A phenylalanine on a helix of the riboflavin biosynthesis protein RibD offered an aromatic landmark at the site addressed by this nanobody. Around it lay further helical side chains and a neighbouring strand, forming a largely nonpolar surface bordered by charged residues. All structures were computed, and the effect of each mutation was inferred from a model's assessment of the interface rather than measured.

RibD target sequence: MINQHGWCVISENVNEFRFGGIIVSLNKYDIAYLEMAEAFAKTSVAERLKVGCVIIRDGQPISLGINGTVSGWYTNKCEDENGVTCWFVKHAEVQALNKLRKSTESSAGAEMFVTHSPCKMCCLDIIDAGIKRVVYKYDYRDKSGLETLKQHGIIVEQFVE

Starting nanobody sequence: EVQLLESGGGEVQPGGSLRLSCAASGFTLSGRWMSWYRQAPGKQREWVSVILDPGTIFYAESVKGRFTISRDNAKNTLYLQMSSLRAEDTAVYYCTSAEAGEFAFNESDGYWGQGTLVTVKP

The two are predicted to dock like this:
Amino acid sequence: MINQHGWCVISENVNEFRFGGIIVSLNKYDIAYLEMAEAFAKTSVAERLKVGCVIIRDGQPISLGINGTVSGWYTNKCEDENGVTCWFVKHAEVQALNKLRKSTESSAGAEMFVTHSPCKMCCLDIIDAGIKRVVYKYDYRDKSGLETLKQHGIIVEQFVE
Amino acid sequence: EVQLLESGGGEVQPGGSLRLSCAASGFTLSGRWMSWYRQAPGKQREWVSVILDPGTIFYAESVKGRFTISRDNAKNTLYLQMSSLRAEDTAVYYCTSAEAGEFAFNESDGYWGQGTLVTVKP
Repeated sequence: MINQHGWCVISENVNEFRFGGIIVSLNKYDIAYLEMAEAFAKTSVAERLKVGCVIIRDGQPISLGINGTVSGWYTNKCEDENGVTCWFVKHAEVQALNKLRKSTESSAGAEMFVTHSPCKMCCLDIIDAGIKRVVYKYDYRDKSGLETLKQHGIIVEQFVE
Repeated sequence: EVQLLESGGGEVQPGGSLRLSCAASGFTLSGRWMSWYRQAPGKQREWVSVILDPGTIFYAESVKGRFTISRDNAKNTLYLQMSSLRAEDTAVYYCTSAEAGEFAFNESDGYWGQGTLVTVKP
């Protein structure tokens, strides 16, 4: 079959990703790291959305974070009356990155596995930390930060079951 | 006072088995994830396994199928059953406990034991 520019187009059902030569799928290690992030998210004190993050370097988990308030905070409410995340709520991504500051491990060139797409503010921190790849599972609200990650050369992938 | 005490290390032949124990005092294991780490001489500390509950267990690829992590909440004790041991498994093994949202990847983030030595000899 020939398209409007004389290119041969193979029929419909076998070639969509194979024609491009790229099949985007996560390997078994990537899937296990996302499952790990999901397992850790279960312990978040957030009432509406529980987010988990694991940072991997050279096949080893070097940090993790979950969203929530700091220990001893006066409330566990993470969103205001309009559904907007409160200013004092720590994001899973930022918590995971900040823990590396007390560690001999570096985030530079590491991979981030997070349950939900990172918000645009977290994307700035991800860029500054030198993360090379972000893998997430669930879309959440504002995905505009993902484009910023890609523009900075960071690989962004979504796990699709 | 919070303590984690590892035991069960020793010398073993290749292909052999050992069971490590980690007794916790001053806190309860229930509701916490517990981990095993190891450090061979001159090498970086390496994560081995983590458990939150019987349905939530993860292993490093290098030990998967050979090591089994478990816990007994009534005895407040974490276990690592090691089988098919190899020379590369020689290390000091540490158990750790971290609060929710913590993987104790460094000594400052949670509770750590003093370690128990496992030596696999020909």

Residues were numbered sequentially along each chain, not by an antibody scheme. In the starting model, nanobody W33 (CDR1) and F103 (CDR3) both met that phenylalanine, RibD F40. F58 (CDR2) rested on the same helix, while F105 (CDR3) lay along the target strand from P61 to L64. Framework W47 touched RibD M36 and P61, and nanobody E61 and E102 formed salt bridges with RibD K28 and K99, respectively. Each design was made from, and compared with, the best one so far, termed the reference.

## Design 1: G101I and F105M

The CDR3 mutations G101I and F105M were predicted to impair binding severely. G101 had made no stable target contact, whereas F105 had covered RibD P61, I62, S63 and L64. The variant could not be placed reliably, so crowding by the branched isoleucine could not be distinguished from loss of the aromatic ring.

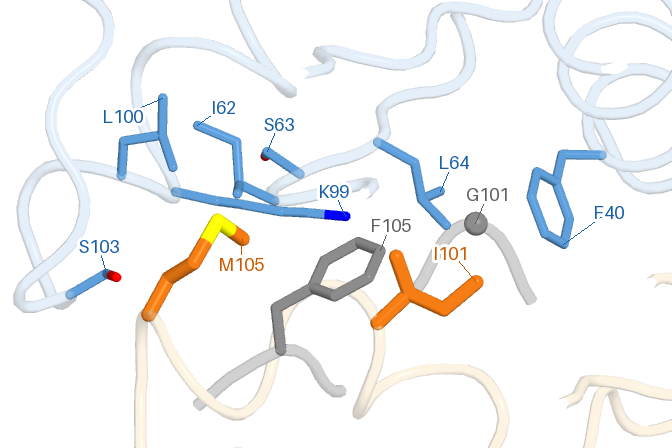
F105M and G101I are overlaid on the earlier pose near RibD F40, I62, L64 and K99, with old side chains in gray, new ones in orange and target residues in blue. The close-ups each come from a single predicted structure, whose polar contacts are dashed; a bond that most other predictions lack is treated as absent in the text.

## Design 2: G101W and F105N

At the same two positions, G101W with F105N weakened predicted binding. No dependable arrangement of the complex emerged. A small, polar asparagine would plausibly cover the nonpolar strand less well than F105 had, although the bulky tryptophan at 101 may also have contributed.

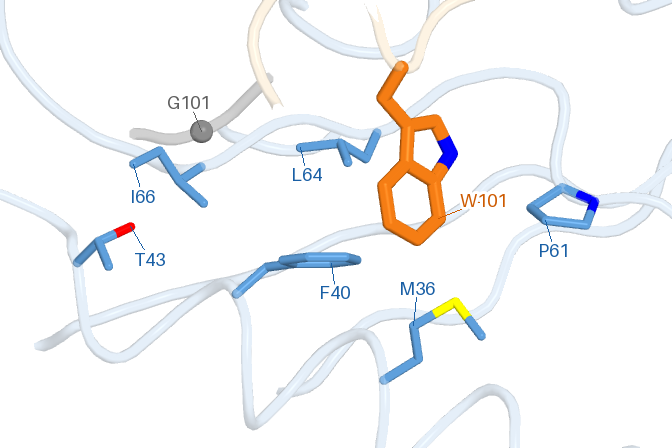
G101W is superimposed on the earlier pose beside RibD F40, T43, L64 and I66.

## Design 3: L52Q and G101L

Combining L52Q in CDR2 with G101L caused a large predicted loss of binding. Neither original residue had touched RibD consistently, and the variant's placement was uncertain, so contacts offered no explanation. Replacing glycine may have constrained CDR3, but that effect was not separated from the added polarity at 52.

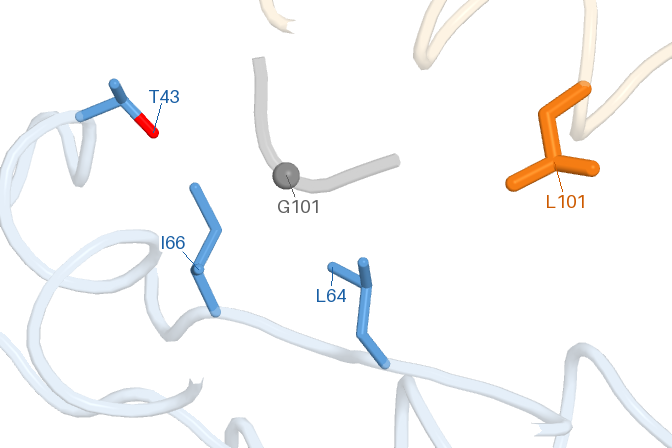
G101L is shown on the earlier pose with RibD T43, L64 and I66.

## Design 4: F58Y and G101D

Binding was predicted to be greatly impaired by F58Y together with G101D. Nanobody F58 had lain against RibD E35, M36 and A39, and the variant gave no trustworthy contacts for comparison. Burying either the new hydroxyl or the new carboxylate without a partner could have been costly.

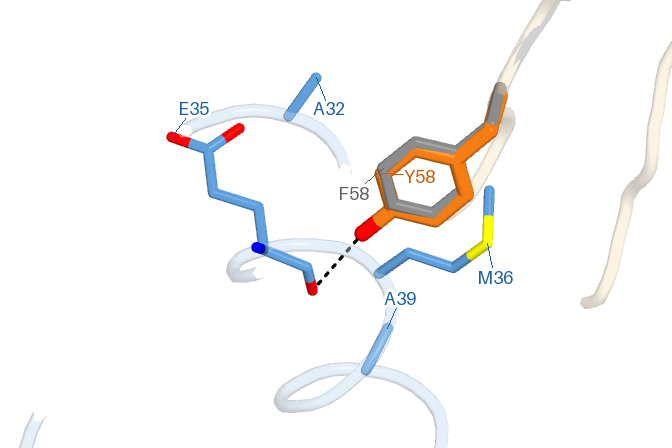
F58Y appears alongside RibD A32, E35, M36 and A39.

## Design 5: G101N

G101N alone left predicted binding essentially unchanged. The asparagine only grazed RibD L64, I66 and K99, and the salt bridge from nanobody E61 to RibD K28 disappeared. Glycine thus seemed not to be essential at 101, but the replacement offered no advantage and the starting design remained the reference.

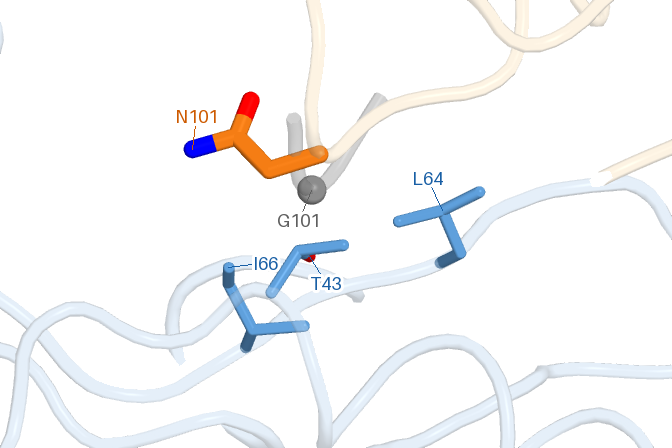
G101N is drawn with RibD T43, L64 and I66.

## Design 6: F58M

The single mutation F58M was predicted to impair binding. With the ring that had met RibD E35, M36 and A39 removed, the nanobody no longer took up a well-defined position. Methionine is nonpolar but flexible, which suggested that hydrophobicity alone was insufficient against this part of the helix.

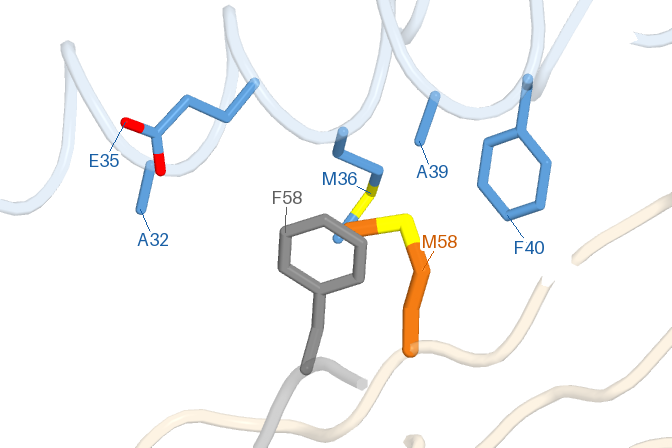
F58M is shown beside RibD E35, M36, A39 and F40.

## Design 7: A100S and F105W

Little changed in predicted binding when A100S was paired with F105W, and neither was retained. The nanobody shifted, and S100 brushed RibD T43 and I66, where alanine had lacked a steady partner. W105 kept only I62 of the four strand contacts, so the larger ring did not bring broader coverage.

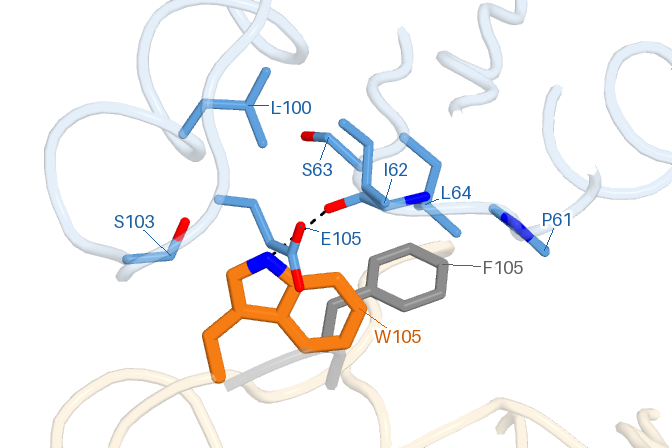
F105W is displayed with RibD P61, I62, S63 and L64.

## Design 8: P54D

P54D in CDR2 was predicted to improve binding, and this design became the reference. Neither proline nor aspartate contacted the target steadily. The pose shifted, however, bringing nanobody L52 against RibD F40 while F105 lost its contact with RibD L64. The benefit was probably indirect: releasing the backbone restraint of proline may have let CDR2 settle differently against the helix.

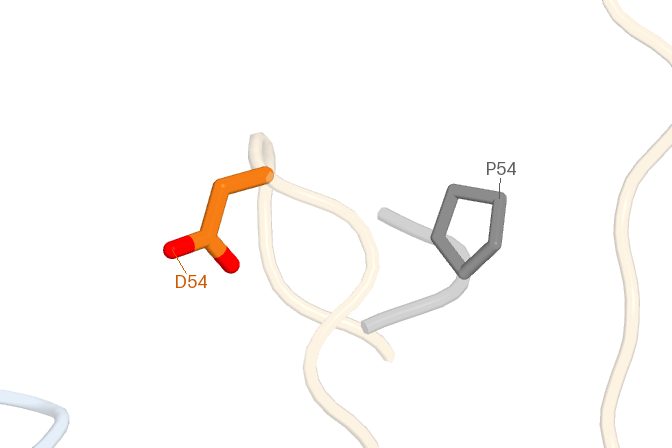
P54D is shown with the old nanobody laid onto the new pose and no target residue close enough to be drawn.

## Design 9: F105L

F105L had no appreciable effect on predicted binding and was not carried forward. Leucine preserved the contacts with RibD I62 and S63 while giving up P61. An aliphatic side chain could apparently serve this strand about as well as an aromatic one.

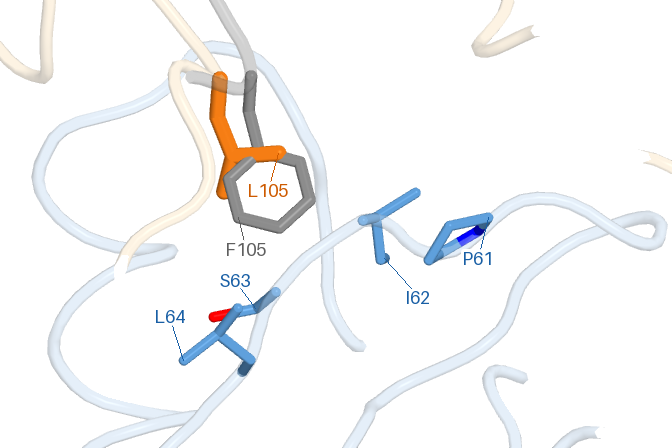
F105L appears next to RibD P61, I62, S63 and L64.

## Design 10: S108F

With S108F in CDR3, predicted binding stayed about level with the reference. Neither side chain made lasting contact with RibD, so the added nonpolar surface presumably had nothing to cover. Serine was kept.

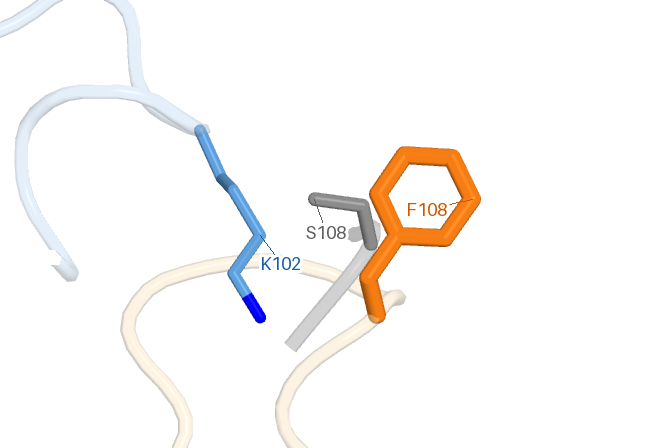
S108F is drawn together with RibD K102.

## Design 11: L29F and F103M

Together, L29F in CDR1 and F103M in CDR3 improved predicted binding, and both joined P54D in the reference. M103 lay against RibD F40 and L64, as phenylalanine had, while position 29 remained without a stable target contact. The contacts therefore did not explain the gain. Methionine may have fitted better between helix and strand, or F29 may have supported CDR1, but neither was examined alone.

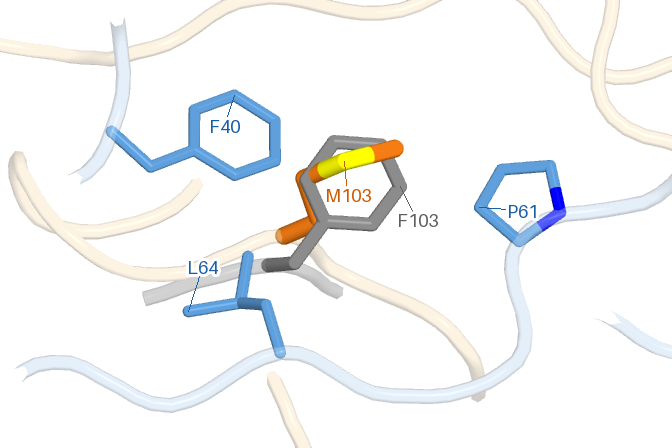
F103M is shown among RibD F40, P61 and L64.

## Design 12: E102N

The CDR3 mutation E102N was predicted to be roughly neutral for binding. A hydrogen bond to RibD K99 replaced the salt bridge, suggesting that an uncharged polar partner could suffice for this lysine. The reference retained glutamate.

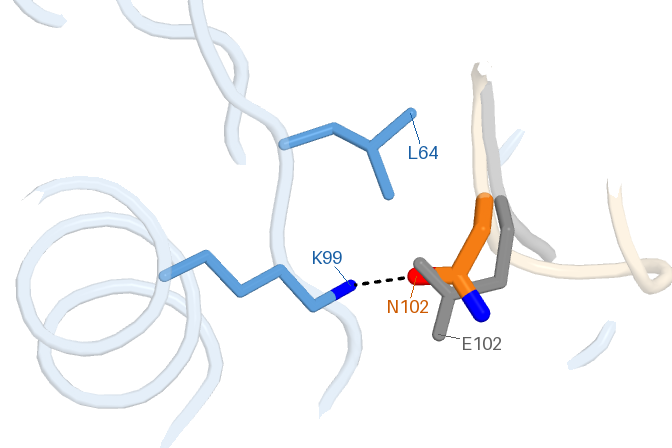
E102N is displayed beside RibD L64 and K99.

## Design 13: M103V and F105S

Introducing M103V and F105S sharply impaired predicted binding. In the reference, M103 had met RibD F40 and L64, and F105 had again spanned P61 to L64; the variant yielded no reliable complex. Shortening both side chains probably removed much of the nonpolar surface supplied by CDR3, although their separate shares were unknown.

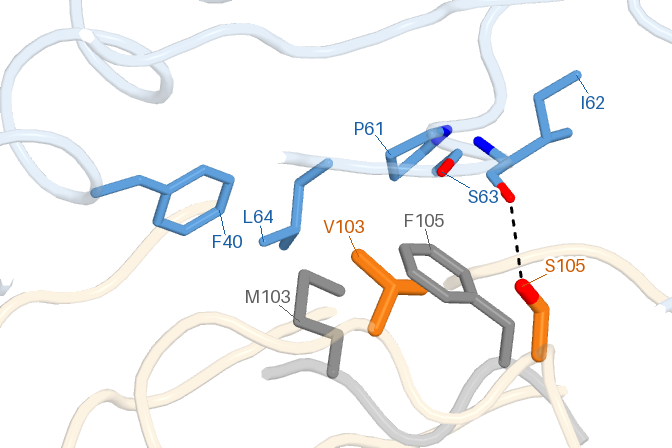
F105S and M103V appear with RibD F40 and residues P61 to L64.

## Design 14: L52V and F105S

L52V with F105S was predicted to bind far more weakly than the reference. L52 had touched RibD F40 and F105 had covered the strand, but their replacements could not be located with confidence. The recurrence of F105S in a heavily impaired design cast suspicion on the small, polar serine without isolating its effect.

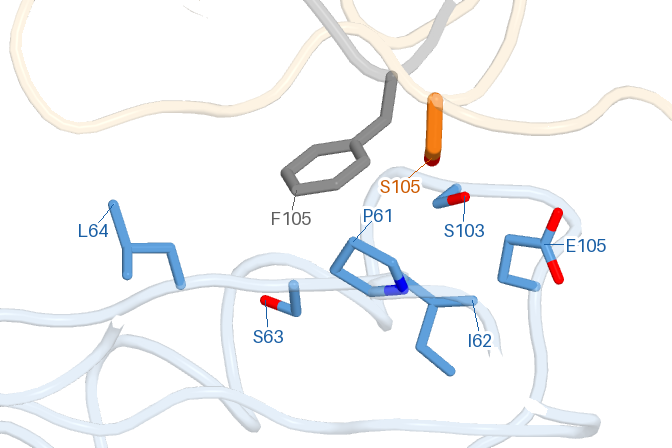
F105S is drawn near RibD P61, I62, S63 and L64.

## Design 15: F58V

F58V improved predicted binding and was carried forward. Valine touched only RibD M36, whereas phenylalanine had also reached E35 and A39. Elsewhere, nanobody V50 gained contact with RibD F40, E61 lay against RibD K28, and framework K64 formed a salt bridge with RibD E35. A compact, branched side chain may have allowed these neighbours a closer approach, which the longer methionine of design 6 perhaps did not.

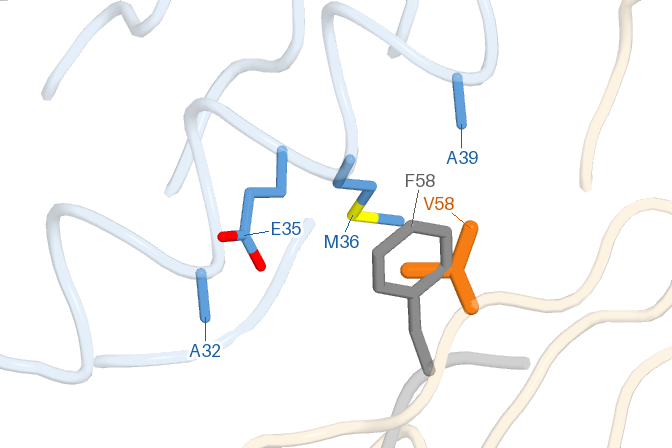
F58V is shown with RibD A32, E35, M36 and A39.

## The final design and the preferences of RibD

Design 15 was the best overall. It carried L29F, P54D, F58V and F103M, had a confidently modelled interface, and was predicted to bind far better than the starting nanobody.

Final nanobody sequence: EVQLLESGGGEVQPGGSLRLSCAASGFTFSGRWMSWYRQAPGKQREWVSVILDDGTIVYAESVKGRFTISRDNAKNTLYLQMSSLRAEDTAVYYCTSAEAGEMAFNESDGYWGQGTLVTVKP

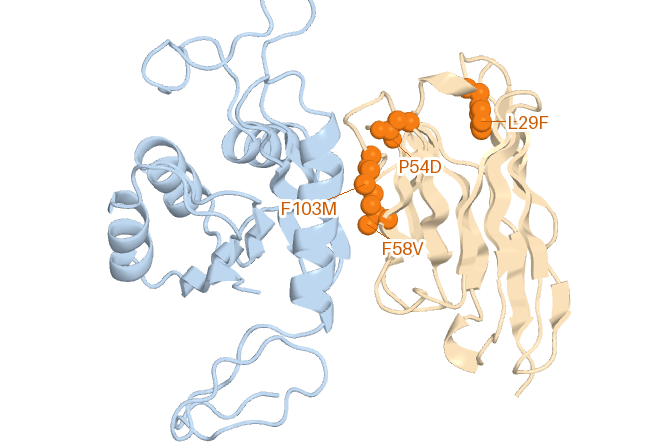
The whole final complex is shown with RibD in pale blue, the nanobody in pale orange and the side chains that differ from the start as orange spheres.

The predictions favoured a nonpolar cluster around RibD F40, supplied by nanobody W33, V50, L52 and M103, with W47, V58 and M103 covering RibD M36. Polar contacts completed the site: W47 made a backbone hydrogen bond to RibD Q60, K64 paired with RibD E35, and either glutamate or asparagine at 102 suited RibD K99. The roles of W33, W47, V50 and K64 rested on modelled contacts alone, since none was mutated.

Among the varied nanobody positions, the models preferred compact valine at 58 to phenylalanine, disfavoured methionine there, and preferred aspartate to proline at 54. The target strand was best served by a substantial hydrophobic residue at 105, with phenylalanine and leucine comparable and tryptophan tolerated alongside A100S. The predictions argued against small polar residues at 105 and against bulky nonpolar or acidic residues at 101, although these appeared only in paired mutations.